User: The target is a DUF4253 domain-containing protein from Cyanophyceae.

Target sequence: MNYDEAILKIRELGTNGCNYDVSTDDVLAKLDEWSLKIKFEVLEVTQDSVTIHFQTLPKDTAKFAEEIYQFCPDTVDQHFGCFDEMIESFTEADEDIPEDVYQLIEGVDFSDENYGLILLERALKIDGHVQLWWD

Starting antibody Fv, with each chain numbered sequentially: VH: QVQLQQSGAELVRPGTSVKVSCKASGYVYPYEKMEWIKQRPGQGLEWIGVIIPMLTLMNYNEKFRVKATLTADKSSSTAYMQLSSLTSDDSAVYFCARGSFNYWGQGTLVTVSA VL: DIVMTQAAPSVPVTPGESVSISCRSSKSLVDRKGNTWLFWFLQRPGQSPQVLIYRVSNRRSGVPDRFSGSGSGTAFTLRISRVEAEDVGVYYCMQQLRSPLTFGSGTRLEIK

Here is the predicted structure of the unmutated complex.
């Protein structure tokens, strides 16, 4: 959906992350801030999520990933920060790692407590998709 | 809204295999997890495993590592679970769930009968 | 595996009263960052399970505020105030700290 449609939908649904003190106005303000510097498309909106395809990224992608994490912690805490068990299970099964997974995880130290944030940054650079979801 | 539609009930014989499908409607987030859960009649819930469909990255409950195979078709937004070497213990309702368990399929009843 | 224990298999309740459902884990559910990975689900008769509470106390969008979660470490409680007829079903706790994800055996809420 285009930007204006997304804004209307967010207002209509009252999309928020109240469990993280993120109001509907906070969501709208963040999208407005991003729209000034970044090209993106909103793919889906629900009462507690916004799914985005970033068509361009800021120059400092590590800083951008950190900004996304601080705004929506579950991008890491429930997604990319949970990859270590999945990779360990895959390796223990002695299975070949898919190329898409390898591009994401190559050289990543999964003992680093910040590995999930590194994966979020890589995913942004690979395909630009993120789901902002607040339980 | 994301909705999950599972394939219909299955009546199958011991020693065969069955494949349950779970189709997502709407946009597919590339890194979203799809969970699979077993519920035997009148009993609680067991986690079978998880797949990230677009990456074909899986993690299994060791109890189900031989029994279940999780796959996905990226082009149709459909995840699959195959159960092999069926026995009466495999008779259950099987659910798919997505979005940190926010969205559940309607369940697929599998009945293994001699 | 982390064992989730719900000691009460059922709890009878009169509509309008309050009830508490207990859950214990065999290990602490707290991660290195201080998050506690305990979840509550409701399965109404003939329906799929639905999540009510994330990480101990956070209600899913759309869940009434008469549902509340509390607890720490290894002991957790789901409280339902002003119980209504549609609250009937089986309540499960679940941990998502470590694979395999494990559920409690369930506590059935019954109208007496």
């Amino acid at each position: 959906m285009n930007y204006d449609e997304a804004i209307l939908k967010i207002r209509e649904l009252g999309t928020n992350g109240c469990n993280y003190d993120v109001s509907t106005d906070d969501v709208l303000a963040k999208l407005d801030e991003w729209s000034l510097k970044i090209k993106f498309e909103v793919l889906e909106v629900t009462q507690d999520s916004v799914t985005i395809h970033f068509q361009t990224l800021p120059k400092d992608t590590a800083k951008f990933a950190e900004e996304i994490y601080q705004f929506c912690p579950d991008t890491v805490d429930q997604h990319f920060g949970c990859f270590d068990e999945m990779i360990e299970s895959f390796t223990e099964a002695d299975e070949d790692i898919p190329e898409d997974v390898y591009q994401l995880i190559e050289g990543v130290d999964f003992s680093d407590e910040n590995y999930g944030l590194i994966l979020l940054e890589r995913a942004l650079k690979i395909d630009g998709h993120v789901q902002l979801w607040w339980d | 809204q994301v909705q999950l539609q599972q394939s219909g009930a299955e009546l199958v014989r011991p020693g065969t295999s069955v494949k349950v499908s779970c189709k997502a409607s709407g946009y597919v987030y590339p890194y979203e997890k799809m969970e699979w859960i077993k519920q035997r009649p009148g009993q609680g819930l067991e986690w079978i495993g998880v797949i990230i469909p677009m990456l074909t990255l899986m993690n299994y409950n060791e109890k189900f590592r031989v029994k279940a195979t999780l796959t996905a078709d990226k082009s149709s937004s459909t995840a699959y679970m195959q159960l092999s070497s069926l026995t009466s213990d495999d008779s259950a309702v099987y659910f798919c769930a997505r979005g940190s368990f926010n969205y559940w399929g309607q369940g697929t009843l599998v009945t293994v009968s001699a | 595996d982390i064992v989730m224990t719900q000691a009460a298999p059922s709890v009878p309740v009169t509509p309008g009263e309050s009830v508490s459902i207990s859950c214990r884990s065999s290990k602490s559910l707290v991660d290195r960052k201080g998050n506690t990975w305990l979840f509550w689900f409701l399965q109404r008769p003939g329906q799929s399970p639905q999540v009510l509470i994330y990480r101990v106390s956070n209600r899913r969008s759309g869940v009434p505020d008469r549902f509340s979660g509390s607890g720490s470490g290894t002991a957790f409680t789901l409280r339902i105030s002003r119980v209504e007829a549609e609250d009937v079903g089986v309540y499960y706790c679940m941990q998502q700290l470590r694979s395999p994800l494990t559920f409690g055996s369930g506590t059935r809420l019954e109208i007496k």

Advisor: All structures and effects on binding discussed here are inferred by computation, not measured.

User: What does heavy Y29L, in CDR-H1, do?

Advisor: It is predicted to impair binding. Heavy Y29 lies along a target strand, against H129, V130 and Q131, whereas leucine reaches only Q131. The broad aromatic ring probably covers this stretch in a way the shorter, branched side chain cannot. Contacts also shift elsewhere, including the loss of a salt bridge between light R55 and target D135. The starting design remains the running best.

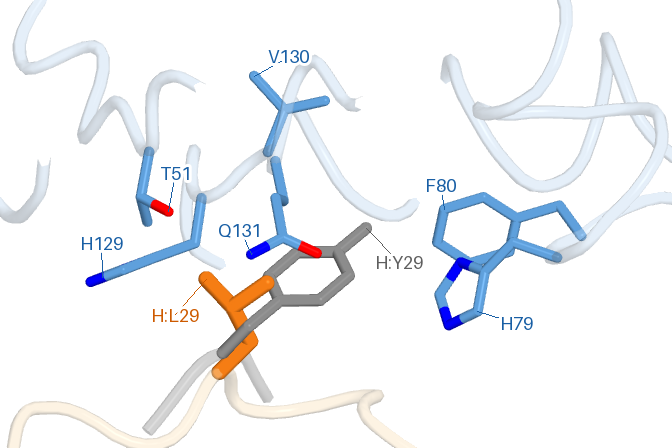
Heavy Y29L near target H129, V130 and Q131, with the old side chain in gray, the new one in orange and target residues in blue. Only one of the repeated predictions is pictured each time, with dashes for its possible hydrogen bonds; the discussion ignores those that don't recur across predictions.

User: How about heavy Y31R, in the same loop?

Advisor: This mutant ranks far worse and is dropped. Heavy Y31 rests against target F80, A123 and D127 and forms a hydrogen bond with D127. With arginine there, the antibody cannot be placed reliably on the target, so there are no new contacts to interpret. Arginine might seem a natural partner for an aspartate, but the site likely needs a ring against its nonpolar surface as well as a hydrogen bond donor.

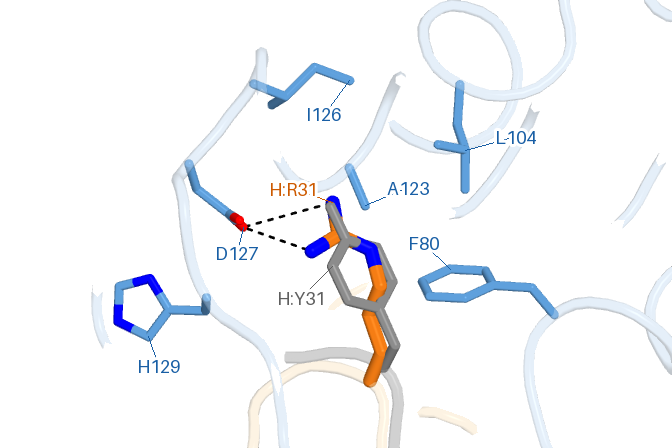
Heavy Y31R among target F80, L104, A123 and D127.

User: And heavy E32L, the next position along?

Advisor: It is predicted to be severely damaging, so the glutamate stays. Heavy E32 only grazes target H79 and Q131, yet the leucine mutant has no dependable binding arrangement. Such faint contacts do not explain the result. The glutamate may support the shape of CDR-H1 or suit its polar surroundings, but that is conjecture.

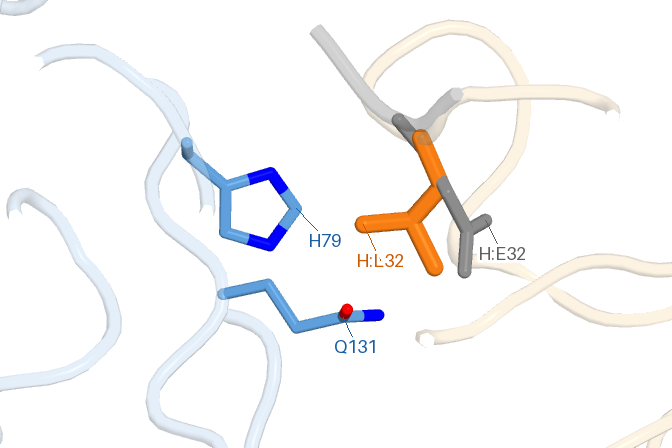
Heavy E32L laid onto the earlier design's pose, beside target H79 and Q131.

User: What happens with heavy I52S and light R55S together?

Advisor: The pair comes out far behind in the prediction and is not kept. Heavy I52, in CDR-H2, sits against the hydrophobic target residues F83 and M86. Light R55, in CDR-L2, leans on and hydrogen bonds to target Y20, and forms salt bridges with target D74 and D135. The mutant yields no trustworthy complex. Serine is probably too small and polar to replace the isoleucine, and it lacks the reach and charge of arginine, but either mutation or both could be responsible.

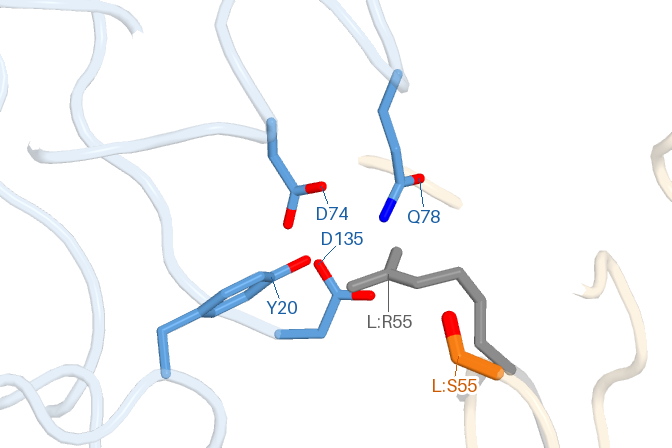
Light R55S laid onto the earlier design's pose, with target Y20, D74, Q78 and D135.

User: What about combining heavy Y29W with heavy Y31D?

Advisor: That is predicted to impair binding greatly, and both tyrosines stay. They normally link CDR-H1 to the target strand at H129 to Q131 and to the helical surface at F80, A123 and D127. After the swap, the antibody's position is uncertain. Aspartate removes a ring and could put a negative charge beside target D127, while tryptophan may be too bulky for the strand. This mutant cannot show how tryptophan would fare alone.

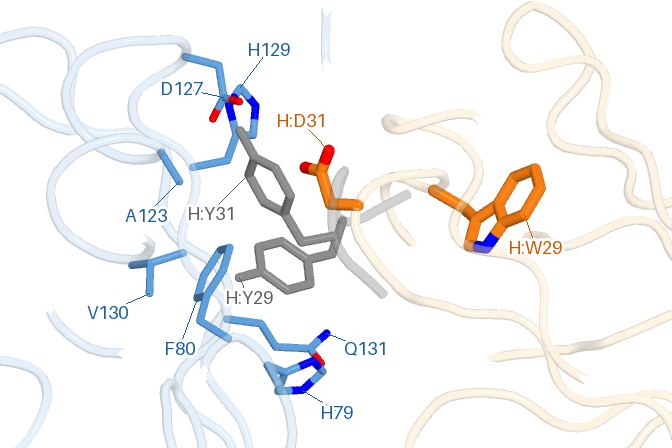
Heavy Y29W and Y31D laid onto the earlier design's pose, near target F80, D127, H129 and Q131.

User: How does heavy Y31L fare?

Advisor: It ranks far worse than the starting design, which is still the running best. No credible arrangement emerges to replace the tyrosine's contacts with target F80, A123 and D127. Leucine is nonpolar but has neither a flat ring nor a hydroxyl. Taken with the arginine result, this suggests that neither hydrophobicity nor hydrogen bonding alone is enough, and that tyrosine suits the site by offering both in a fitting shape.

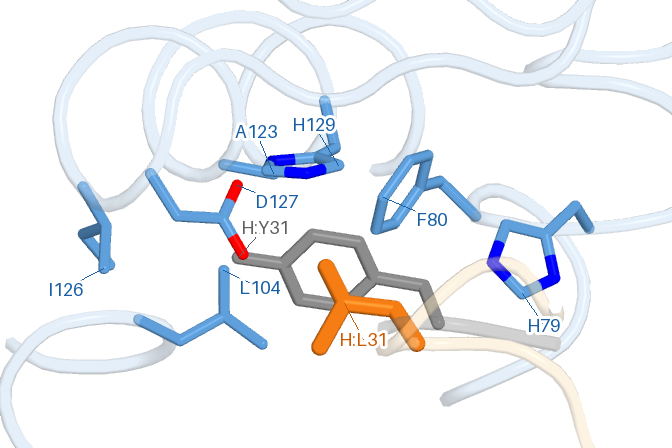
Heavy Y31L with target F80, A123, I126 and D127.

User: What does heavy N102R do in CDR-H3?

Advisor: It is predicted to improve binding, and the mutant becomes the running best. The asparagine lies against target W133. Arginine keeps that contact and adds a salt bridge to target D48, so its length and charge plausibly let it use both an aromatic surface and a nearby acid. The predicted gain comes even though heavy S100 loses its hydrogen bond to target Q78 and heavy L57 loses touch with target V101.

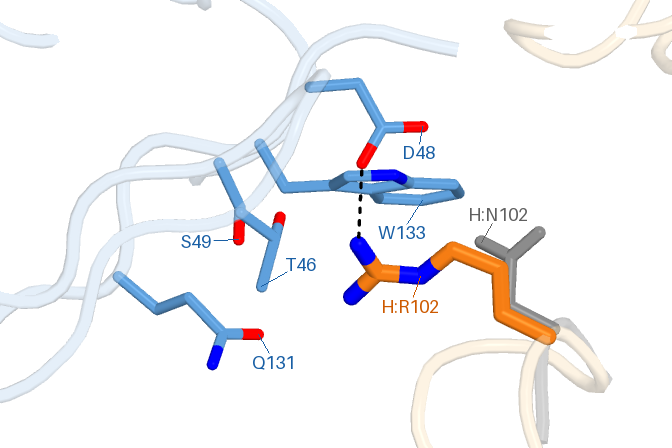
Heavy N102R near target D48, S49 and W133.

User: With that in place, what about light N58W?

Advisor: This mutant comes out ahead in the prediction. In CDR-L2, light N58 touches only N19 of a target loop, while tryptophan spans both N19 and Y20. The large indole probably helps by covering more of the loop and giving the target tyrosine an aromatic neighbor. The hydrogen bond from heavy S100 to target Q78 also returns. Light N58W joins heavy N102R in the running best.

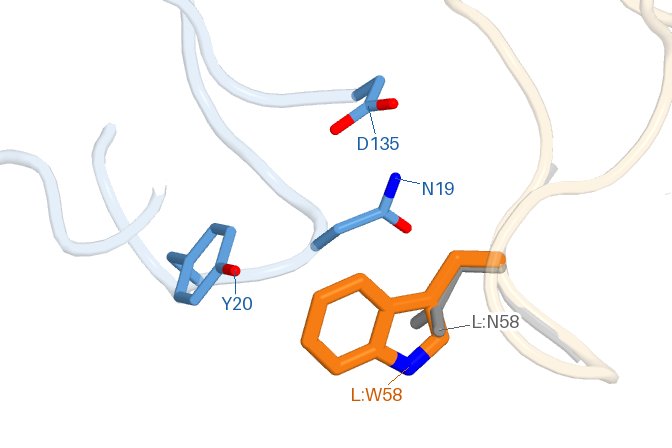
Light N58W beside target N19, Y20 and D135.

User: How do heavy Y29S and heavy L57H work out together?

Advisor: They are predicted to be highly damaging, and neither is carried forward. In the running best, heavy Y29 contacts target H79 and the H129 to Q131 strand. Heavy L57, in CDR-H2, nestles among target F83, M86, I87, F90 and V101. The mutant cannot be positioned with confidence. Serine gives up the ring, and histidine brings polar atoms to a hydrophobic helical patch. Both are plausible costs, but their shares cannot be separated.

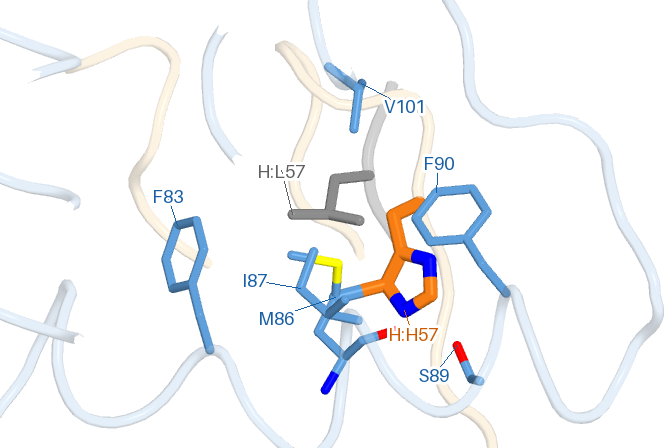
Heavy L57H among target F83, M86, I87, F90 and V101.

User: What is the effect of heavy Y27L?

Advisor: It is predicted to be tolerated, ranking about level with the running best. At this stage, neither tyrosine nor leucine at this CDR-H1 position keeps a consistent contact with the target, which may be why the exchange matters so little. The tyrosine is retained.

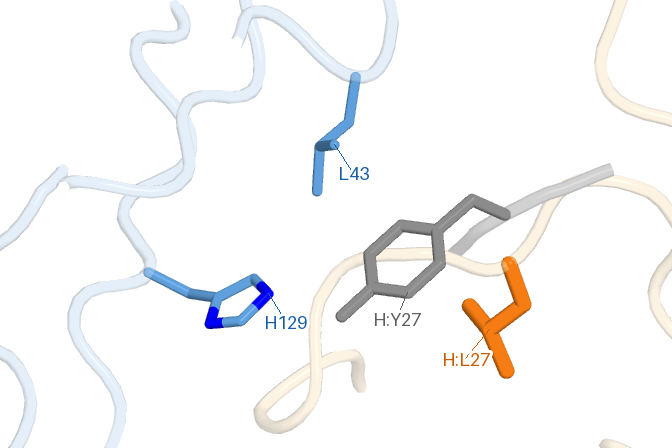
Heavy Y27L near target L43 and H129.

User: What does heavy E32L do on the current running best?

Advisor: Once more it ranks far worse and is set aside. The glutamate still just brushes target H79 and Q131, and leucine again leaves the complex unresolved. The contacts offer no explanation, but the same result in two backgrounds warns against assuming that a residue with little target contact is free to change.

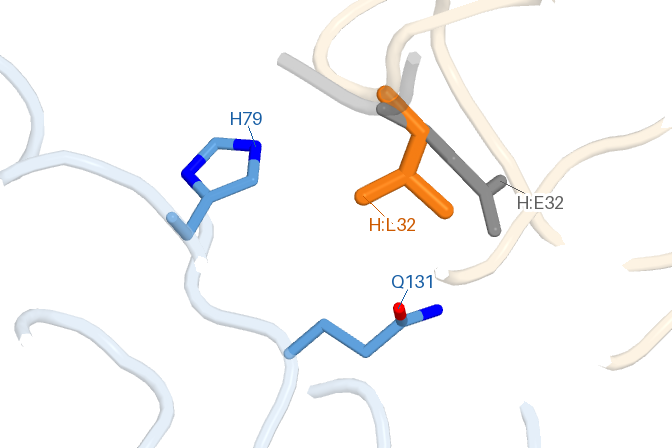
Heavy E32L superimposed on the earlier design's pose, with target H79 and Q131.

User: And heavy K33L with heavy G99K?

Advisor: Together they are predicted to be advantageous, and both enter the running best. Heavy K33, in CDR-H1, only skims target Q78, H79 and C82 in the preceding design. Leucine instead settles against target H79, F83 and M86, a largely nonpolar surface that should suit it better. In CDR-H3, heavy G99 has no lasting contact, whereas lysine hydrogen bonds to target S49 and lies against W133.

Other contacts adjust too. Heavy R102 trades its salt bridge with target D48 for a hydrogen bond to the backbone of target D135, heavy Y27 reaches target T51, and light Y54 gains a hydrogen bond to target N19. Both mutations add contacts, so neither can be credited alone.

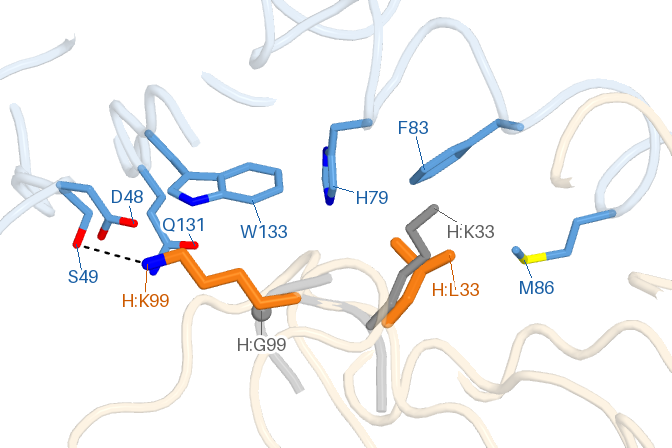
Heavy K33L and G99K with target S49, H79, F83, M86 and W133.

User: What happens with light W58D?

Advisor: It comes out behind in the prediction, so tryptophan stays. Aspartate keeps the contact with target N19 but loses Y20, much like the original asparagine. That supports the idea that this position benefits from a side chain large enough to cover both. Elsewhere, heavy K99 and R102 gain salt bridges to target E44 and D48, respectively, while the heavy chain loses some packing against target H79, F83 and W133. Extra salt bridges evidently do not guarantee a better ranking.

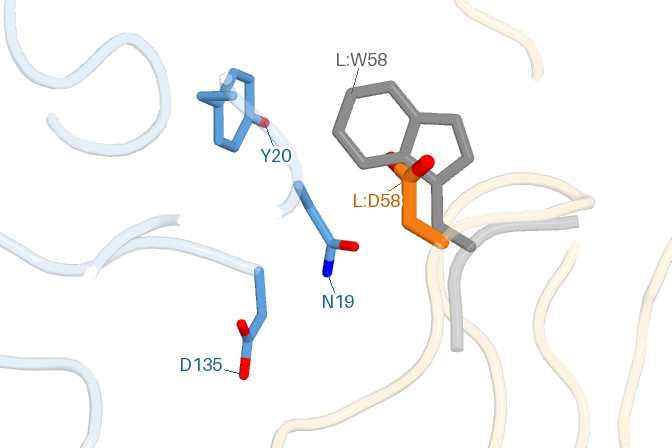
Light W58D beside target N19, Y20 and D135.

User: How about heavy L55P with light F39G?

Advisor: This mutant ranks worse, leaving the running best unchanged. Heavy L55, in CDR-H2, touches target D100 and V101, and proline keeps both while adding L104. Light F39 has only a glancing contact with target Q78, which glycine loses. Some contacts appear around CDR-H2, but heavy L33 comes away from target F83 and M86, and heavy Y29 from target H79. Proline may reshape its loop, or removing the phenylalanine may weaken the antibody's internal packing. The pair does not distinguish these possibilities.

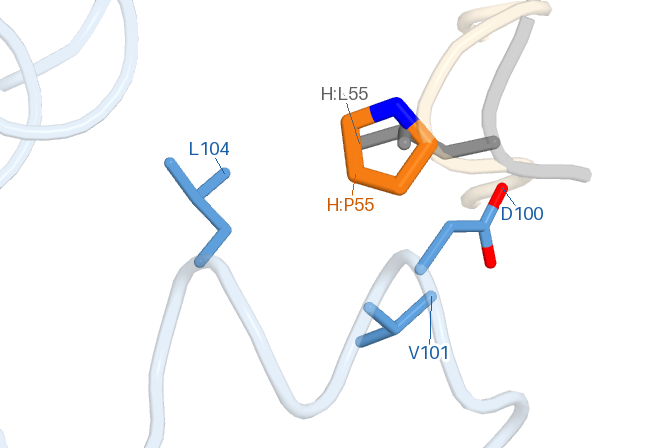
Heavy L55P near target D100, V101 and L104.

User: What does light R55F do?

Advisor: It is predicted to impair binding sharply, and arginine is kept. Light R55 hydrogen bonds to target Y20 and forms a salt bridge with target D74. Phenylalanine can do neither and rests against target Q78 instead. Neighboring light Y54 also loses its hydrogen bonds to target N19 and D135. The arginine appears to anchor a polar network that bulk alone cannot sustain, which also fits the earlier double mutant containing light R55S.

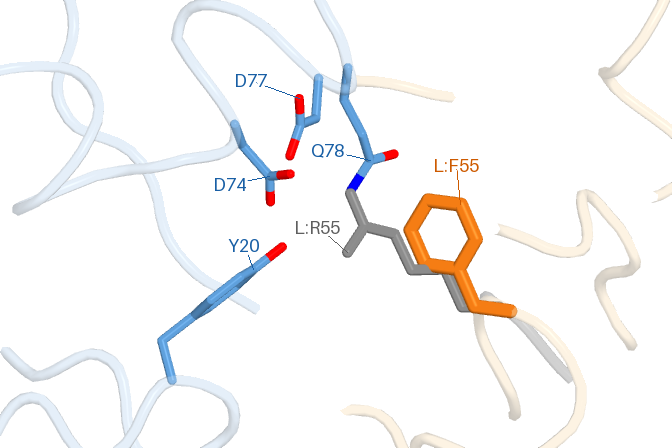
Light R55F with target Y20, D74, D77 and Q78.

User: Which design is best overall, and what does this target want from a binder?

Advisor: The best design carries heavy K33L, G99K and N102R with light N58W. It ranks far better than the start, and its interface is predicted with confidence.

Final sequence: VH: QVQLQQSGAELVRPGTSVKVSCKASGYVYPYELMEWIKQRPGQGLEWIGVIIPMLTLMNYNEKFRVKATLTADKSSSTAYMQLSSLTSDDSAVYFCARKSFRYWGQGTLVTVSA VL: DIVMTQAAPSVPVTPGESVSISCRSSKSLVDRKGNTWLFWFLQRPGQSPQVLIYRVSWRRSGVPDRFSGSGSGTAFTLRISRVEAEDVGVYYCMQQLRSPLTFGSGTRLEIK

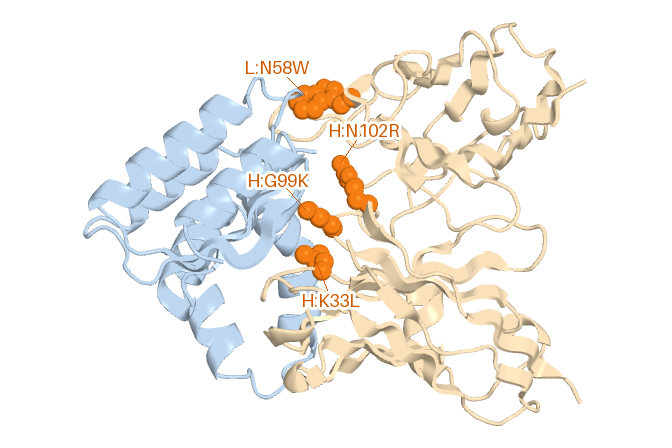
The whole final complex, with the target in pale blue, the binder in pale orange and side chains that differ from the start as orange spheres.

The predictions favor tyrosines at heavy 29 and 31, the former along the target's H129 to Q131 strand and the latter against target F80 and A123, with a hydrogen bond to D127. They also favor nonpolar side chains at heavy 33, 52 and 57, facing the target's helical patch around F83 and M86, although that evidence comes from paired mutations. In CDR-H3, long, positively charged side chains suit the area around target W133, with direct support for heavy R102 and support for heavy K99 only alongside heavy L33. On the light chain, the preference is for arginine at 55, engaging target D74 and Y20, and a large aromatic at 58, covering target N19 and Y20.

Heavy 27 tolerates leucine in a design where it makes no regular contact. Otherwise, the predictions argue against giving up the rings at heavy 29 and 31, placing polar residues on the hydrophobic patch, removing the charge at light 55, shrinking light W58 or combining heavy L55P with light F39G. They also favor keeping glutamate over leucine at heavy 32, however little it appears to touch the target.